# Side-chain changes in an antibody Fv against TERTU_0220

The target was the UPF0235 protein TERTU_0220: MPDHYQWHADHLILHCVLQPKASSDAFAGLQADRLKIRITAPPTDGKANAHLVKYLARQFGVAKSDIEIVRGQLSRQKTLQINHPKHIPADALVEQPKI

The starting Fv, numbered sequentially along each chain, was: VH: EVQLVQSGAEVKKPGESLKISCKGSGYTFTDYGLGWVRQMPGKGLEWMGMIFPDADYIRYSPSFQGQVTISADKSITTAYLQWSSLKASDTAMYYCARILDSGSTPGMDPWGQGTLVTVSS VL: DIVMTQTPLSSPVTLGQPASISCRSSQSLLQDNGKILLSWLQQRPGQPPRLLIYKASNRFSGVPDRFSGSGAGTDFTLKISRVEAEDVGVYYCMQSLQLPLTFGGGTKVEIK

Every structure and binding outcome here was computed rather than measured.

## 1. Heavy-chain Y57→E

Heavy-chain Y57, in CDR-H2, rested against target S75 and R76. Replacing it with glutamate was predicted to improve binding, and this mutant became the parent.

E57 kept that packing and added hydrogen bonds to S75 and the R76 backbone. These probably outweighed the losses elsewhere, which included hydrogen bonds from heavy-chain D101 to the target G72 backbone and from the heavy-chain S104 backbone to target E68.

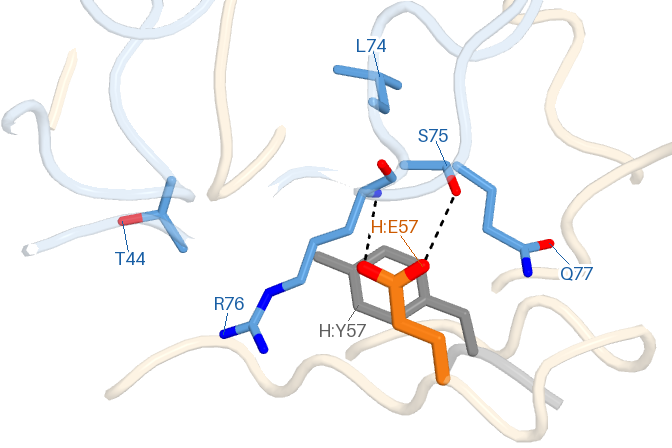
Heavy-chain Y57→E is shown with the old side chain gray, the new one orange, and target residues including S75 and R76 blue. The close-ups each come from a single predicted structure, whose polar contacts are dashed; the text follows the consensus of the predictions, so the two can differ.

## 2. Heavy-chain Y32→T

In CDR-H1, heavy-chain Y32 only grazed target R71. Introducing threonine left the predicted affinity about the same, and the parent was kept.

T32 made no lasting contact with the target, which suggested that the aromatic ring had contributed little.

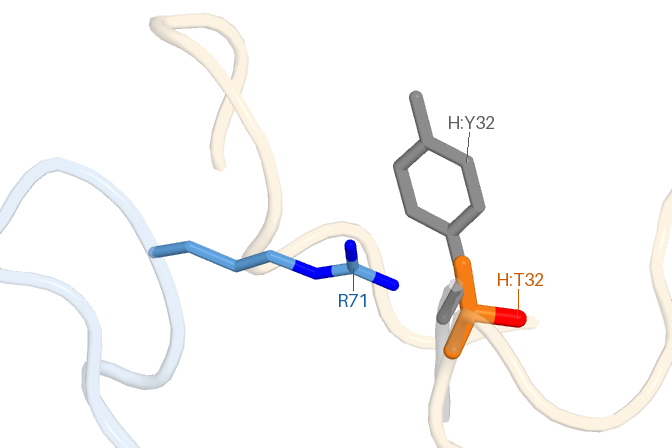
Heavy-chain Y32→T is shown beside target R71.

## 3. Heavy-chain M50→D

Heavy-chain M50, in CDR-H2, made only marginal contact with target L74 in the parent. Swapping in aspartate severely impaired modelled binding, and the change was dropped.

The mutant could not be placed reliably on the target, so its contacts offered no explanation. One possibility was the cost of stripping water from a charged group beside a hydrophobic leucine.

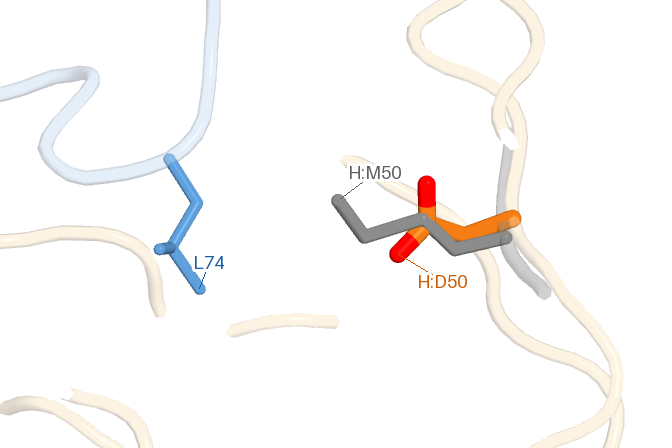
Heavy-chain M50→D is shown beside target L74.

## 4. Light-chain D32→I

Light-chain D32, in CDR-L1, formed a salt bridge with target K64. Isoleucine here was predicted to benefit binding, and it joined heavy-chain E57 in the new parent.

I32 gave up the salt bridge and settled against A50 and V53 on a target helix. Light-chain N33 gained a hydrogen bond to the target I67 backbone, while the heavy-chain D31 backbone lost one to target R71. Covering a nonpolar patch was probably worth more than an ion pair that had to compete with water.

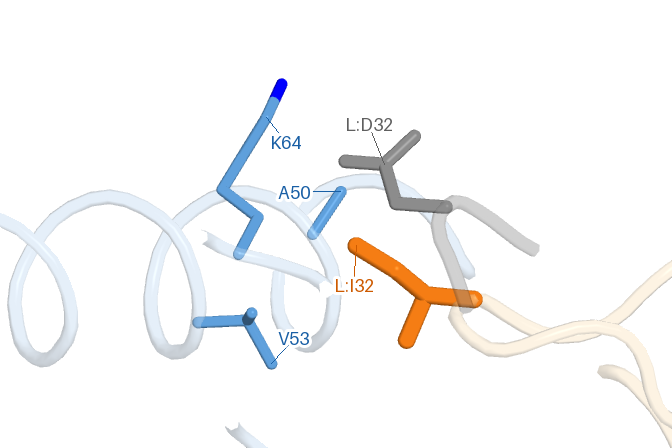
Light-chain D32→I is shown with target A50, V53 and K64.

## 5. Heavy-chain D101→G

Heavy-chain D101, in CDR-H3, lay against the target loop from G72 to L74. Its backbone paired with that of G72, and its side chain hydrogen-bonded to the backbones of Q73 and L74. In the glycine mutant, the computed interaction was greatly weakened, so the parent stood.

G101 merely brushed Q73. Heavy-chain R59 gained a hydrogen bond to the L74 backbone, but light-chain L101 lost its packing with L74, and heavy-chain D31 lost a salt bridge with target R71. Removing the carboxylate probably released an anchor on the loop.

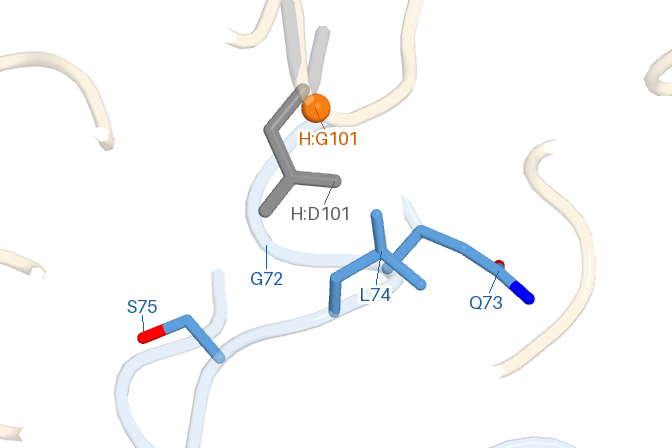
Heavy-chain D101→G is shown with target G72, Q73, L74 and S75.

## 6. Heavy-chain D101→Y

The same aspartate, with its hydrogen bonds along the target G72 to L74 backbone, was next replaced by tyrosine. This yielded a far looser predicted binder, which was set aside.

No dependable binding geometry emerged. A bulky ring plausibly could neither fit the aspartate's space nor reproduce its hydrogen bonds.

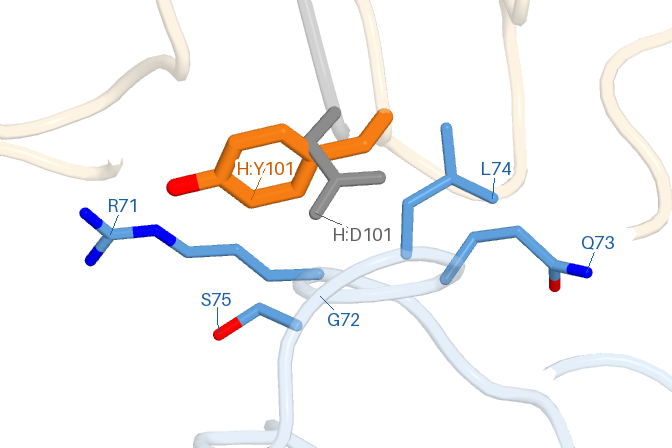
Heavy-chain D101→Y is shown with target residues R71 through S75.

## 7. Heavy-chain F52→Y

Heavy-chain F52, in CDR-H2, leaned on target L74 and S75. With tyrosine in its place, the expected result was essentially no change in binding, and the parent kept F52.

Y52 covered the same residues. Target R71 gained hydrogen bonds to the backbones of heavy-chain T30 and D31 and a salt bridge with heavy-chain D54. Meanwhile, heavy-chain A55 left target Q77, and heavy-chain G103 lost its backbone pairing with target V70. The shared ring seemed to do the work, with the other shifts perhaps cancelling out.

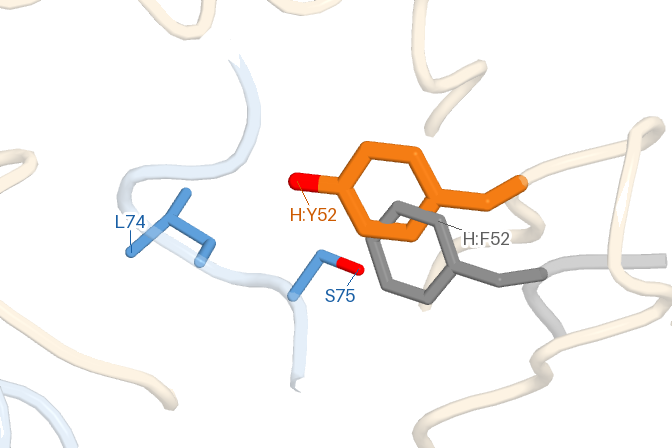
Heavy-chain F52→Y is shown with target L74 and S75.

## 8. Light-chain L97→S

Light-chain L97, in CDR-L3, hydrogen-bonded through its backbone to target Q73. Introducing serine decreased the predicted affinity, so leucine stayed.

S97 scarcely reached Q73, and light-chain N33 lost its hydrogen bond to the target I67 backbone. Serine has the same backbone atoms as leucine, so the larger side chain may have helped hold them in position.

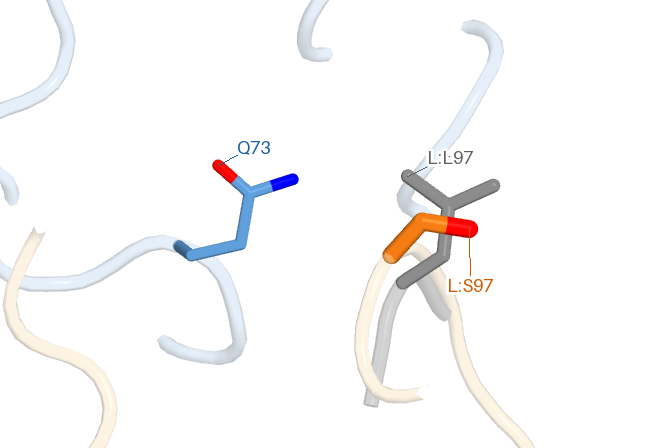
Light-chain L97→S is shown beside target Q73.

## 9. Heavy-chain D101→T

Threonine replaced heavy-chain D101, which had packed along target G72, Q73 and L74 and bonded to their backbones. The swap sharply impaired computed binding and was not carried forward.

T101 retained only the backbone pairing with G72. Because a small polar residue failed along with glycine and tyrosine, the position probably depended on the carboxylate, a group well suited to accepting hydrogen bonds from neighbouring backbone NH groups.

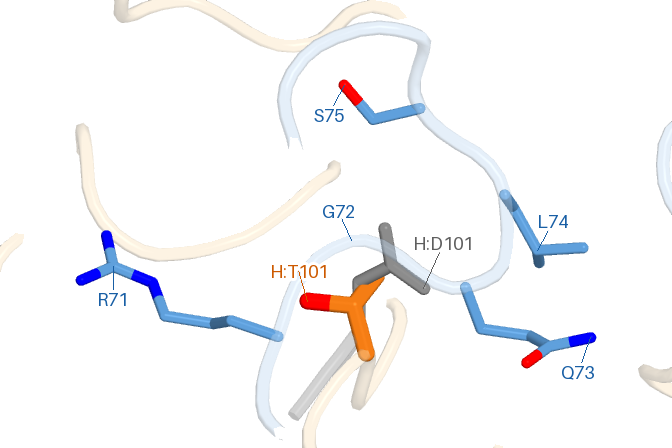
Heavy-chain D101→T is shown with target residues R71 through S75.

## 10. Heavy-chain E57→V

The parent's heavy-chain E57 lay against target S75 and R76, hydrogen-bonding to S75 and the R76 backbone. Valine was predicted to be strongly detrimental to binding, and the parent was retained.

V57 held no stable target contact, although the heavy-chain D31 backbone regained its hydrogen bond to target R71. The short, branched side chain apparently lacked both the reach and the polar tip for this site.

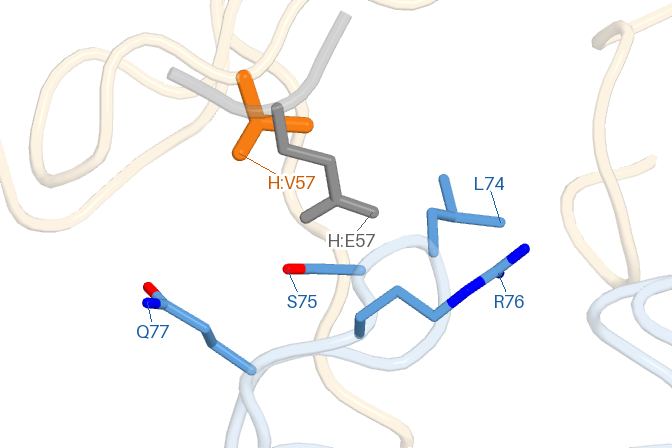
Heavy-chain E57→V is shown with target L74, S75, R76 and Q77.

## 11. Heavy-chain E57→W

Tryptophan was then tried in place of heavy-chain E57, the hydrogen-bonding partner of target S75 and R76. In this mutant the modelled interaction was weakened, so glutamate remained.

W57 still touched both residues but bonded to neither, and heavy-chain A55 lost contact with target Q77. The retained packing may explain why tryptophan cost less than valine.

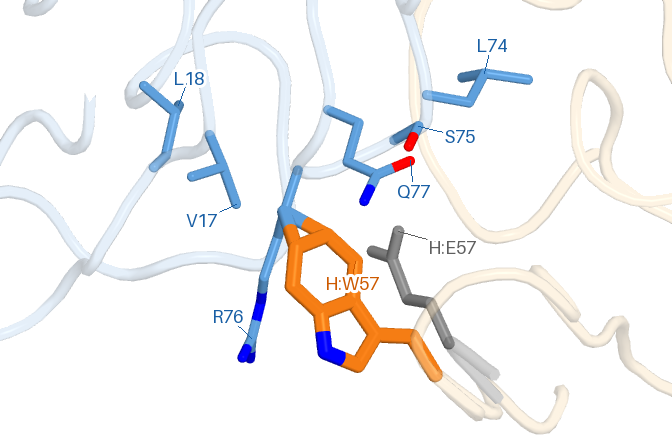
Heavy-chain E57→W is shown with target V17, L18 and L74 through Q77.

## 12. Heavy-chain I99→H

Heavy-chain I99, in CDR-H3, made glancing contact with target L74. Changing it to histidine yielded a looser predicted binder, and the parent stood.

H99 touched L74 just as lightly, so the contacts did not explain the loss. Isoleucine may have supported the shape of CDR-H3 better than a polar ring could.

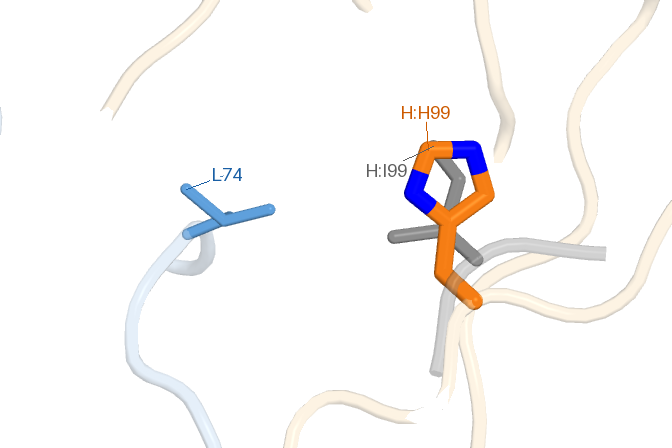
Heavy-chain I99→H is shown beside target L74.

## 13. Light-chain L37→D

Light-chain L37, in CDR-L1, sat against target Q73. With aspartate there, the predicted result was weaker binding, and the change was discarded.

D37 made no persistent target contact, and the light-chain L97 backbone lost its hydrogen bond to Q73. The heavy-chain D31 backbone regained its bond to target R71. Leucine probably helped steady Q73 by offering a nonpolar surface that aspartate lacked.

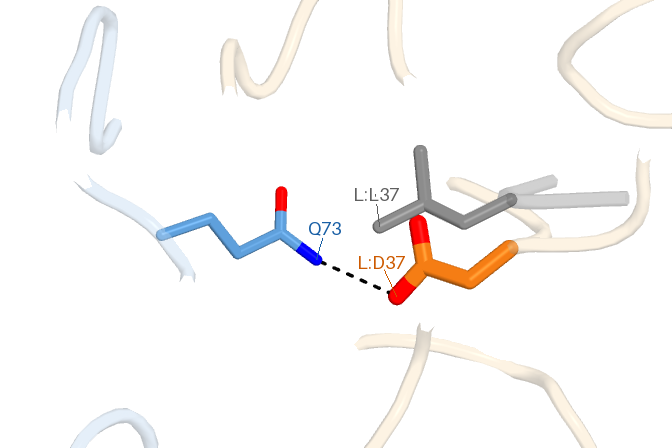
Light-chain L37→D is shown beside target Q73.

## 14. Heavy-chain E57→K

Lysine replaced heavy-chain E57, whose carboxylate had engaged target S75 and the R76 backbone. Swapped into the parent, it greatly impaired predicted binding and was not kept.

K57 found no steady partner. New packing of light-chain L97 with target G46, and of light-chain Q98 with target T44, did not compensate. Lysine had the length, but its charged amine could not accept hydrogen bonds and may have been repelled by R76.

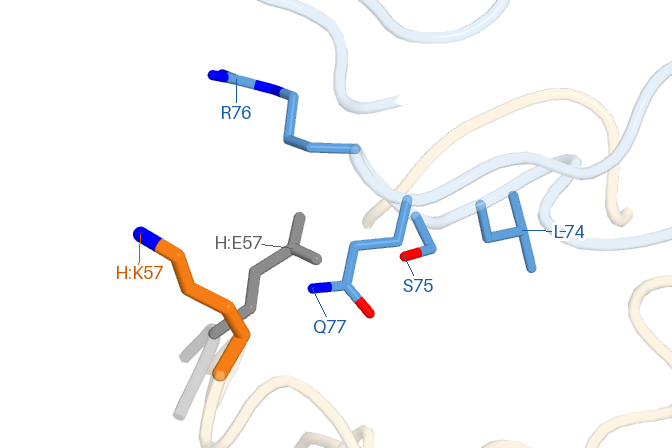
Heavy-chain E57→K is shown with target L74, S75, R76 and Q77.

## 15. Heavy-chain E57→A

Heavy-chain E57, packed against and bonded to target S75 and R76, was also changed to alanine. This was predicted to be detrimental to binding, and the parent was unchanged.

A57 had no consistent contact with the target, supporting the idea that glutamate's own interactions mattered. The loss was milder than with valine or lysine, so branching and positive charge may have carried additional penalties.

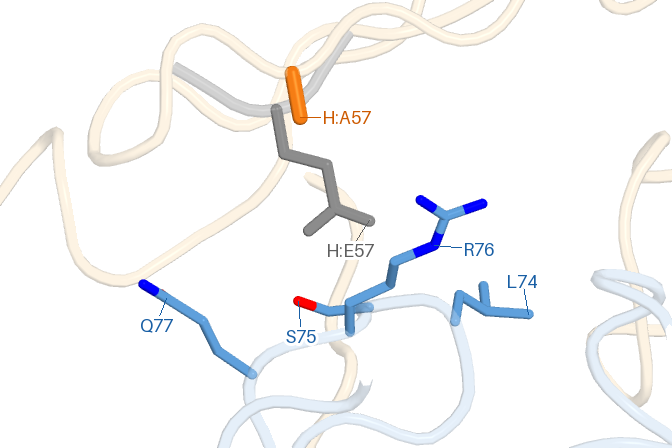
Heavy-chain E57→A is shown with target L74, S75, R76 and Q77.

## 16. Light-chain L99→H

Light-chain L99, in CDR-L3, pressed against target L74. In the histidine mutant, the computed interaction was strengthened, and it became the parent.

H99 left L74 and hydrogen-bonded through its backbone to target D45. Heavy-chain R59 gained a hydrogen bond to the L74 backbone, and light-chain L97 met target G46. Heavy-chain E57 lost its packing with target R76, and heavy-chain G103 lost its backbone pairing with target V70. Since H99 bonded through its backbone, the benefit may have come from the loops settling differently rather than from a direct contact of its ring.

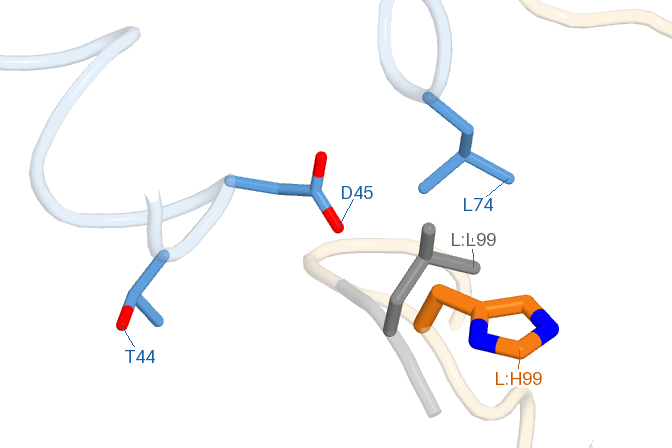
Light-chain L99→H is shown with target T44, D45 and L74.

## The best design and what the predictions favored

The best design combined heavy-chain Y57→E with light-chain D32→I and L99→H: VH: EVQLVQSGAEVKKPGESLKISCKGSGYTFTDYGLGWVRQMPGKGLEWMGMIFPDADEIRYSPSFQGQVTISADKSITTAYLQWSSLKASDTAMYYCARILDSGSTPGMDPWGQGTLVTVSS VL: DIVMTQTPLSSPVTLGQPASISCRSSQSLLQINGKILLSWLQQRPGQPPRLLIYKASNRFSGVPDRFSGSGAGTDFTLKISRVEAEDVGVYYCMQSLQHPLTFGGGTKVEIK

Its predicted binding was far better than that of the starting Fv, although confidence in the modelled interface was only moderate.

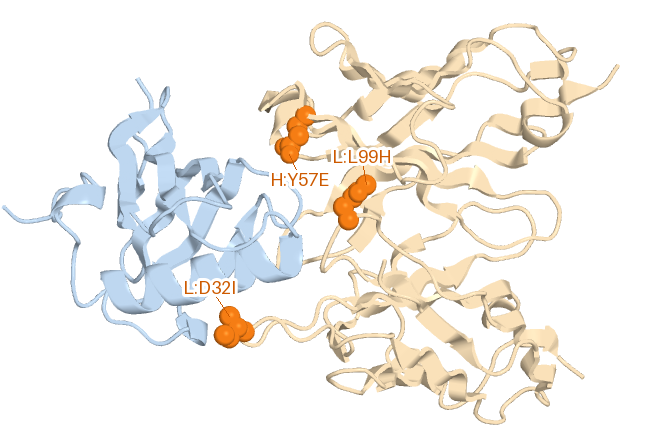
The whole final complex is shown with the target pale blue, the binder pale orange, and side chains that differ from the start as orange spheres.

The predictions favored a binder built around the target loop from G72 to R76, with acidic side chains bonding to its backbone. Aspartate at heavy-chain 101 served G72 to L74, and glutamate at heavy-chain 57 served S75 and R76. Every alternative tried at either position fared worse.

Around these anchors, they favored nonpolar side chains: heavy-chain M50 and I99 near target L74, and light-chain L37 and L97 near target Q73. Phenylalanine and tyrosine did about equally well at heavy-chain 52, and heavy-chain 32 tolerated threonine. Isoleucine was preferred to aspartate at light-chain 32, facing target A50 and V53, and histidine to leucine at light-chain 99, beside target D45. Heavy-chain S102 to S104 also hydrogen-bonded along the target strand from E68 to V70, but their preferences were not tested.

The predictions argued against removing either acidic anchor, placing valine or lysine at heavy-chain 57, or putting charged or polar residues in place of the methionine, isoleucine and leucines that supported those anchors, even where contact with the target looked slight.